Interleukin-4 is a helical cytokine that drives type 2 immune responses. The site considered here comprised its helical residues T87, L90, A94, F97, H98, K101, Q102, R105 and R109, with loop residues E84 to D86 and G91 to T93.

Target sequence: MGLTSQLLPPLFFLLACAGNFVHGHKCDITLQEIIKTLNSLTEQKTLCTELTVTDIFAASKNTTEKETFCRAATVLRQFYSHHEKDTRCLGATAQQFHRHKQLIRFLKRLDRNLWGLAGLNSCPVKEANQSTLENFLERLKTIMREKYSKCSS

Starting design, an 89-residue minibinder: GEEQEKLIKVLYRLFDVPPDDEDSFRDKLESGDKEQVEFIAKAMKAVGVPDRLADAFEKGINILTDEQLREMIPILEKFVKEEEEEEKQ

A model of the two together, with the target as the first chain:
Amino acid sequence: MGLTSQLLPPLFFLLACAGNFVHGHKCDITLQEIIKTLNSLTEQKTLCTELTVTDIFAASKNTTEKETFCRAATVLRQFYSHHEKDTRCLGATAQQFHRHKQLIRFLKRLDRNLWGLAGLNSCPVKEANQSTLENFLERLKTIMREKYSKCSS
Amino acid sequence: GEEQEKLIKVLYRLFDVPPDDEDSFRDKLESGDKEQVEFIAKAMKAVGVPDRLADAFEKGINILTDEQLREMIPILEKFVKEEEEEEKQ
């Protein structure tokens, strides 16, 4: 369990402990990458973050964490599959075009990483409620930061 | 032609086309897939290609003259190079 990779830990362990007094970190590196990606996505608003996606977070108690990650990946995949070549998302400037490319690239990265954390083959998405992509990403960021807080303590 | 091939390769860079997807991207471009050519034409305008050239591209990559290609390619290359420099930072 904690014995793997211990030969590097003396220096890294001290650096981690200097920032936070906790026994070993159990956070998957994929979780850290997801949070980094979400921070980047939520710092800039693009033309299409106002478009809507299925609000999978409205359904509450009987959804496992793995199902939540799987459904989020599915919703994000549906979004970028529909809108990667959507001219309404481009705008009139080179900066707006660049930002759209970044949005799509980061959504694909989120899809991949969430799918990997979920480890499921499929997860039905049946909710009828909608939210903006912007609000969806903010809610997902909150969920992932909460998870990170629990595994890093 | 040679100039058309240069445009296609610049478009691969502009849209971050993975090597595995280049054949599909090219096939849709050369067949005039409406969704793809409309999107590319609008992106061309956004990065500074004159409307007359982007509109000509939308009508068909195969009917662009070498003169039209020589005019639009440098504009696209400038944007791609600037974007690639930002990514190094």

All structures and binding outcomes were computed, not measured. Every replacement was made in the binder, on the best design so far.

## Variant 1: V47T

Binder V47, in helix 3, packed against target F97. V47T presumably made the binder inferior to the starting design. Threonine still reached F97, but binder A46 lost contact with target T93. A hydroxyl probably suited the aromatic ring less well than a methyl.

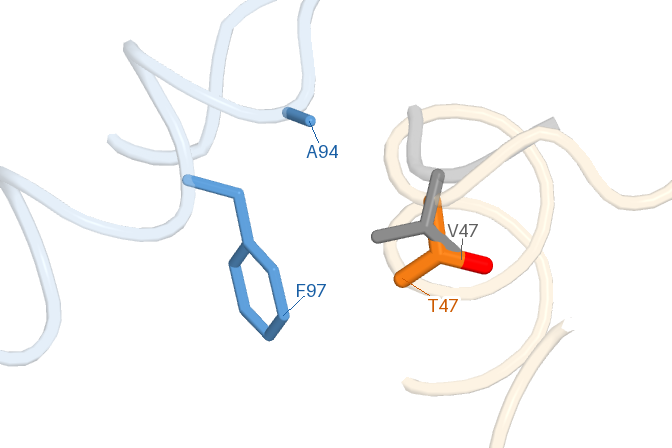
V47T near target A94 and F97, with the old side chain gray, the new one orange and target residues blue. The close-ups each come from a single predicted structure, whose polar contacts are dashed; the text follows the consensus of the predictions, so the two can differ.

## Variant 2: A46V/V47R

Binder A46 touched target T93 and formed a backbone hydrogen bond with A94, while V47 met F97. The A46V/V47R variant was predicted to bind far worse. No reliable complex emerged. Crowding near the target backbone or charge beside F97 could have been responsible.

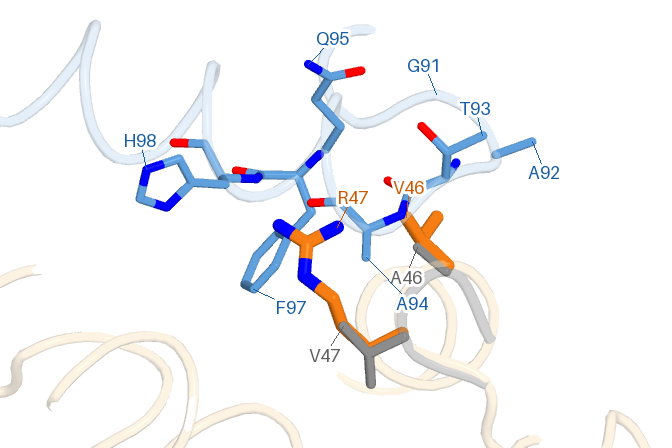
A46V/V47R overlaid on the earlier pose, near target T93, A94 and F97.

## Variant 3: E83A

Binder E83, in helix 5, packed and hydrogen-bonded with target H98 and formed a salt bridge with K101. The computed verdict on E83A was a loss. Alanine only grazed H98, and helix 3 lost contacts with target K85, D86 and T87. The missing carboxylate was the likely cause.

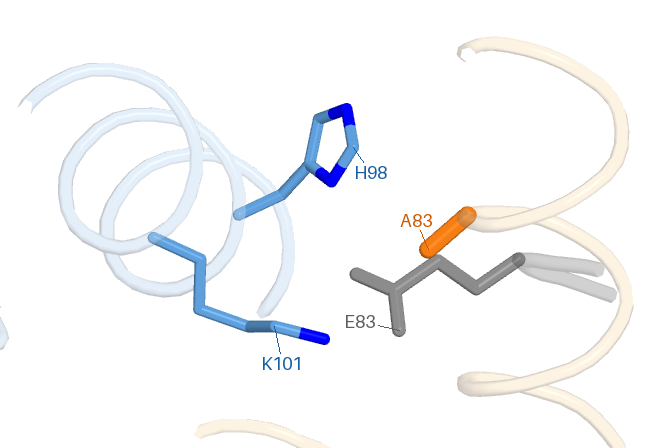
E83A near target H98 and K101.

## Variant 4: E83R/E87L

Binder E83 engaged target H98 and K101, while binder E87, a turn further along, brushed R105. E83R/E87L greatly weakened predicted binding. The pose became uncertain, plausibly because two acids facing a basic patch were gone and a positive charge had arrived.

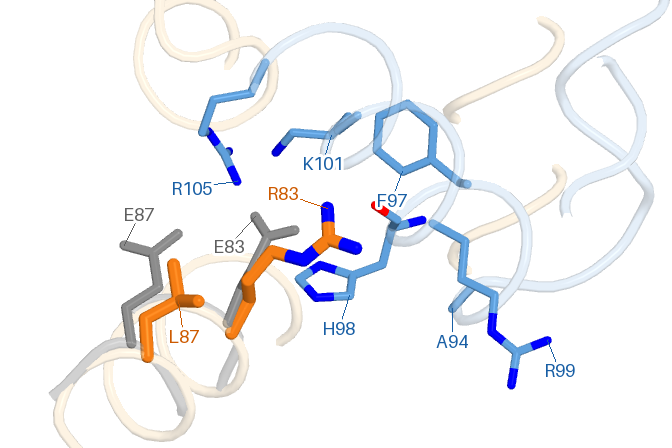
E83R/E87L overlaid on the earlier pose, near target H98, K101 and R105.

## Variant 5: A46D

Binder A46 lay against target T93 and A94. A46D presumably left the binder far inferior to the best design so far. It could not be placed with confidence. So close an approach to the target backbone probably left little room for a larger side chain, or for water around a charge.

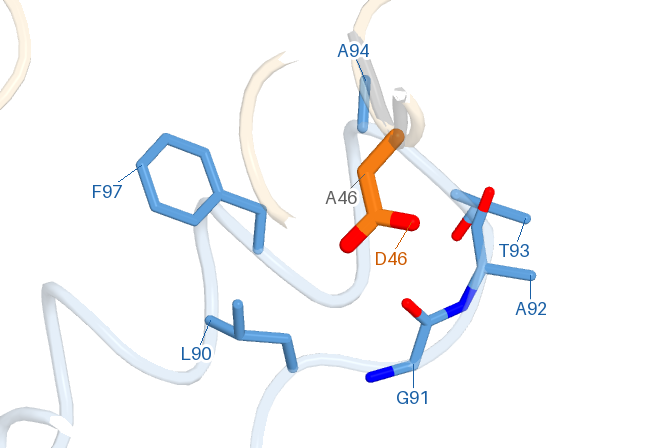
A46D overlaid on the earlier pose, near target T93, A94 and F97.

## Variant 6: F39A/E83R

Binder F39, in helix 3, covered target E84 to T87, L90 and H100, while E83 paired with K101. The F39A/E83R variant was expected to bind much worse. No dependable pose was found. Losing the broad ring and reversing the charge could each have contributed.

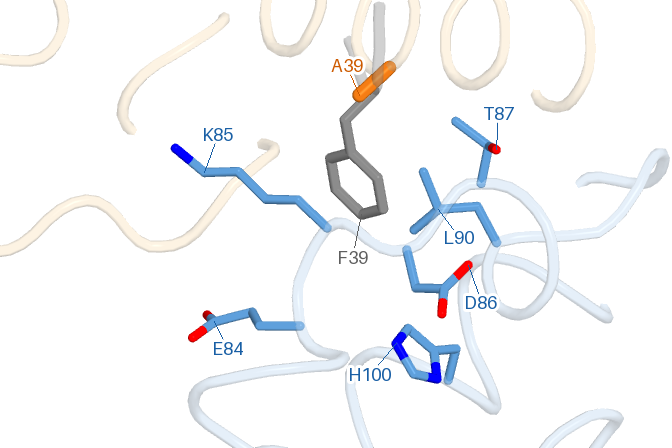
F39A near target K85, T87 and L90.

## Variant 7: F39N/K42Q

Binder F39 spanned the target surface around K85 and L90. Binder K42 packed on T87 and L90 and hydrogen-bonded to the T87 backbone. For F39N/K42Q, the computed verdict was a large loss. N39 hydrogen-bonded to the target backbone at K85, and Q42 at T87 and G91, but both packed less widely. The new polar bonds apparently could not make up for that.

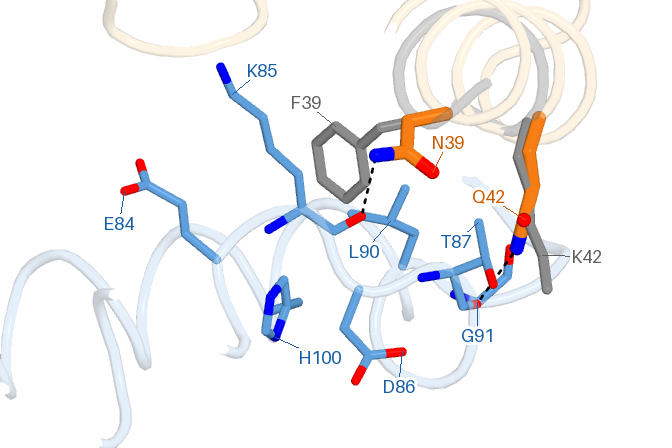
F39N/K42Q near target K85, T87, L90 and G91.

## Variant 8: E83K

Binder E83 contacted target H98 and K101. E83K sharply weakened modelled binding, leaving no trustworthy pose. This single replacement fared worse than alanine, suggesting that repulsion from K101 added to the cost of losing the salt bridge.

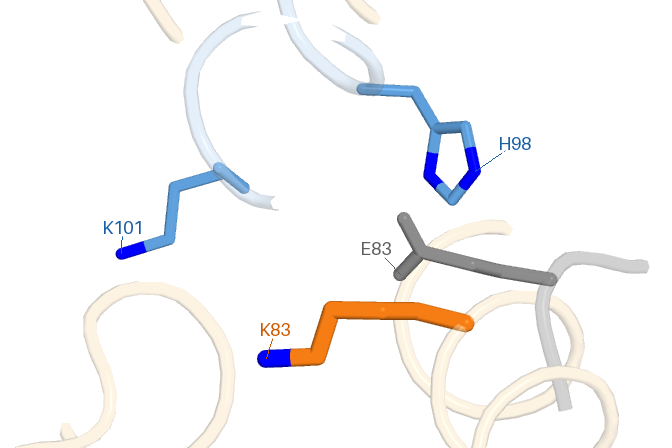
E83K near target H98 and K101.

## Variant 9: F15L

Binder F15, in helix 1, packed against target F97. F15L presumably made the binder superior to the best design so far, and it was carried forward. Leucine touched F97 only lightly here, so the contacts did not explain the gain. A smaller nonpolar residue may have let its neighbors settle better.

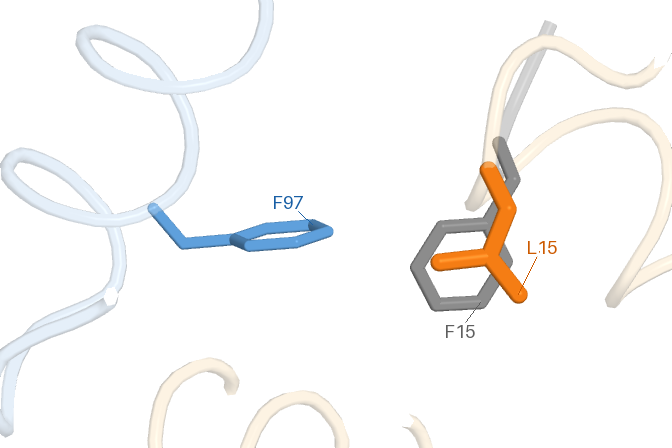
F15L near target F97.

## Variant 10: F79Y/E83D

In helix 5, binder F79 packed on target A94, F97 and H98, and E83 engaged H98 and K101. The F79Y/E83D variant was predicted to bind better, and both replacements were kept.

Y79 packed on target F97, H98 and K101 and hydrogen-bonded to H98. D83 formed salt bridges with both K101 and R105. Binder E86 also gained a hydrogen bond to H98, and E87 packed on R105. This richer polar network probably explained the gain, though neither replacement was tested alone.

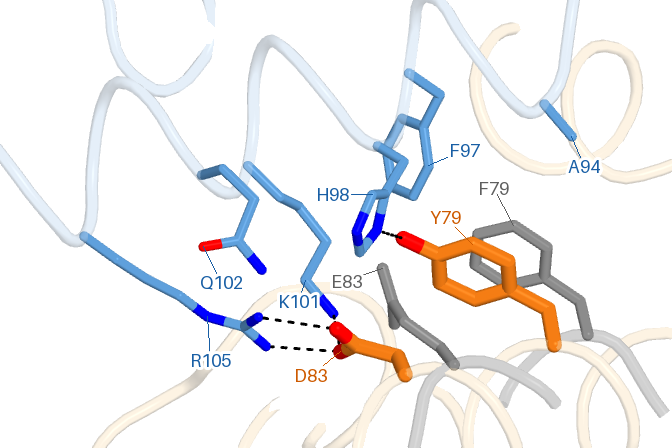
F79Y/E83D near target F97, H98, K101 and R105.

## Variant 11: L14K

Binder L14, in helix 1, packed on target F97 and hydrogen-bonded to K101 through its backbone. L14K drew a computed verdict of heavy loss. No convincing complex formed. Lysine likely spoiled the nonpolar cover over F97 while bringing like charge near K101.

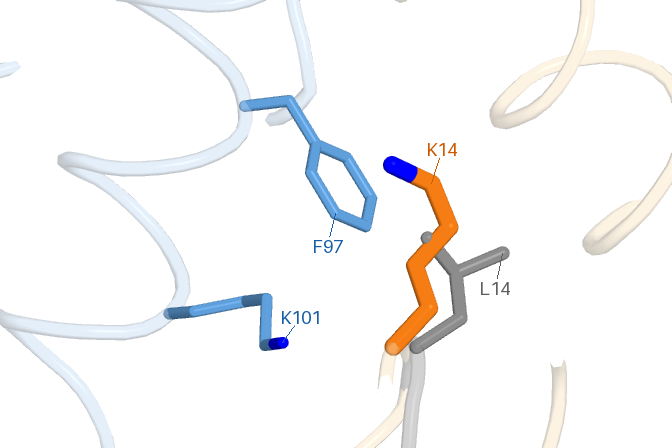
L14K near target F97 and K101.

## Variant 12: D16S

Binder D16, in a loop, formed salt bridges with target K101 and R105. D16S weakened predicted binding. Serine scarcely reached K101, binder R13 lost its backbone bond to K101, and Y79 lost H98. New helix 3 contacts apparently did not offset the missing charge pairs.

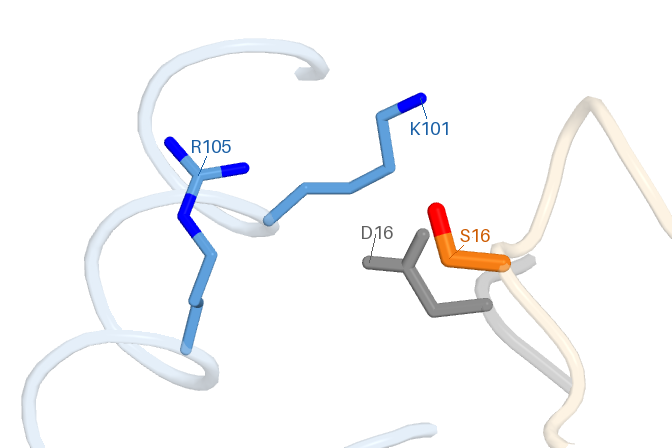
D16S near target K101 and R105.

## Variant 13: Y79P/E86R

Binder Y79 packed on target F97, H98 and K101, and both it and binder E86 hydrogen-bonded to H98. Y79P/E86R presumably made the binder far inferior to the best design so far. Proline kept no stable target contact, and arginine barely met H98. Lost ring packing, a distorted helix 5 or the added positive charge could all have mattered.

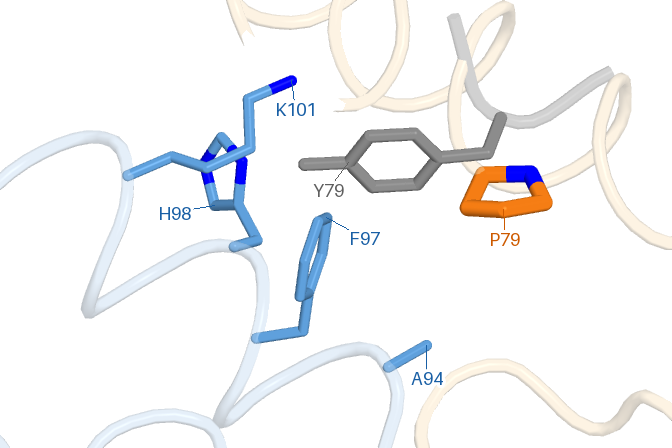
Y79P near target F97, H98 and K101.

## Variant 14: A43Y/E87Q

Binder A43, in helix 3, touched target F97, while binder E87 hydrogen-bonded to Q102 and formed a salt bridge with R105. The A43Y/E87Q variant was expected to bind far worse. Q87 still packed on R105 but lost both polar bonds. Y43 met F97 while binder L14 lost it, hinting that the bulky ring displaced a neighbor. The two effects could not be separated.

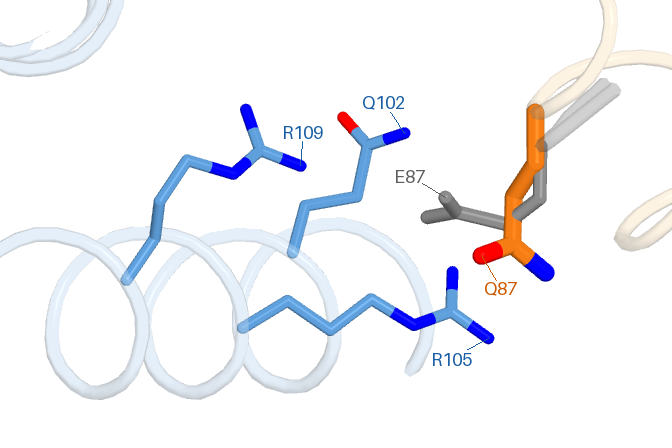
E87Q near target Q102, R105 and R109.

## Variant 15: V47Y/E86S

Binder V47 rested on target F97, and binder E86 hydrogen-bonded to H98. The computed verdict on V47Y/E86S was a large loss. The binder had no well-defined placement. Tyrosine may have overfilled the space beside F97, and serine may have been too short for H98.

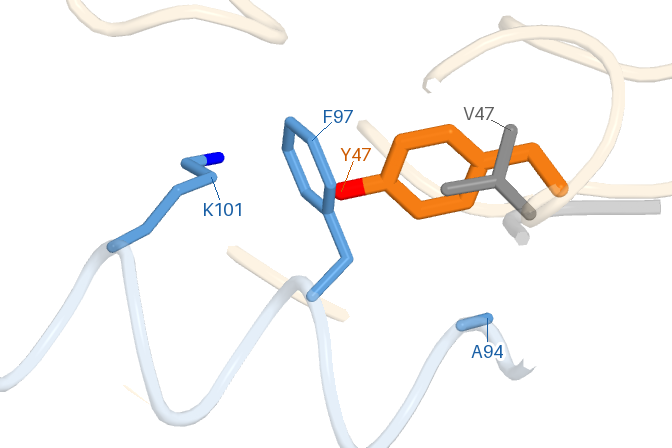
V47Y near target A94, F97 and K101.

## Variant 16: D16Q

Binder D16 paired with target K101 and R105. D16Q weakened modelled binding. Glutamine hydrogen-bonded to R105, but both salt bridges vanished, and the surrounding contacts shifted as they had with serine. Two neutral replacements faring alike pointed to the charge itself.

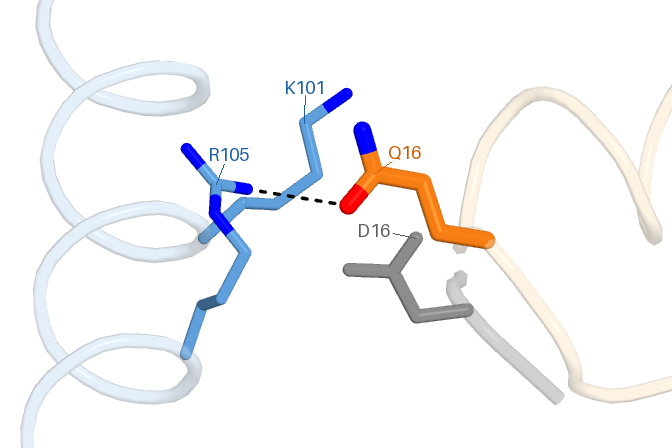
D16Q near target K101 and R105.

## Variant 17: D83L/E87F

Binder D83 formed salt bridges with target K101 and R105, and binder E87 bonded to Q102 and R105. D83L/E87F presumably left the binder much inferior to the best design so far. L83 packed on H98 and K101, and F87 on Q102 and R105. Nonpolar contact seemed a poor substitute for charge pairing on this patch.

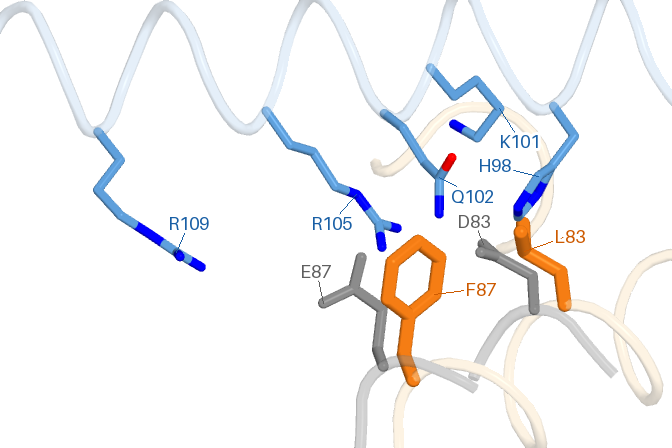
D83L/E87F near target H98, K101, Q102 and R105.

## Variant 18: K45M

Binder K45, in helix 3, only skimmed target A92. The K45M variant was predicted to bind about the same and was not kept. Methionine made no lasting target contact, consistent with a position at the edge of the interface.

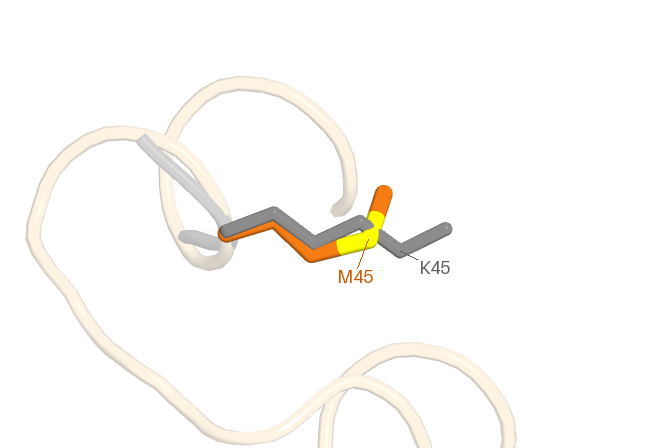
K45M, with no target residue close enough to be drawn.

## What the target wants

The best design overall was variant 10, carrying F15L/F79Y/E83D. It had a confidently modelled interface and was predicted to bind far better than the start.

Final sequence: GEEQEKLIKVLYRLLDVPPDDEDSFRDKLESGDKEQVEFIAKAMKAVGVPDRLADAFEKGINILTDEQLREMIPILEKYVKEDEEEEKQ

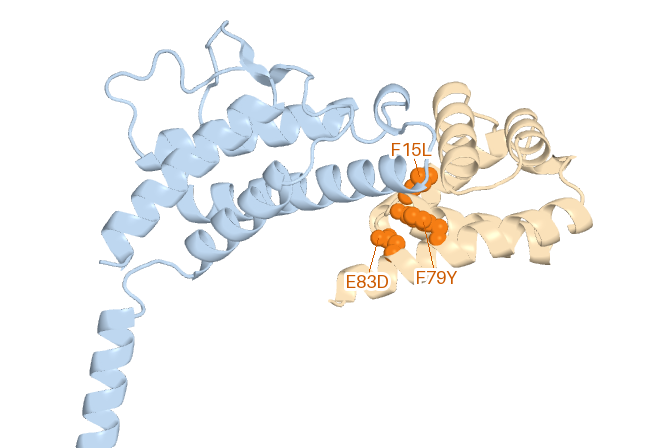
The final complex, with the target pale blue, the binder pale orange and side chains changed from the start as orange spheres.

The predictions favored a snug, largely nonpolar surround for target F97, built from binder L14, L15, A43, V47 and Y79. Small A46 suited the close approach to target A94. F39 and K42 covered the region around target T87 and L90, although their roles were tested only in paired replacements.

Facing target H98, K101, Q102 and R105, the predictions favored acids at binder positions 16, 83, 86 and 87, with tyrosine at 79 joining the nonpolar and polar regions. The evidence was firmest for 16 and 83, which were changed alone. Position 45 appeared tolerant.

The predictions argued against positive charge near target K101, neutral substitutes for the acids, polar residues at binder 14 and 47, and charge at 46. Less certainly, they disfavored extra bulk at 43, 46 and 47, loss of the ring at 39, and proline at 79.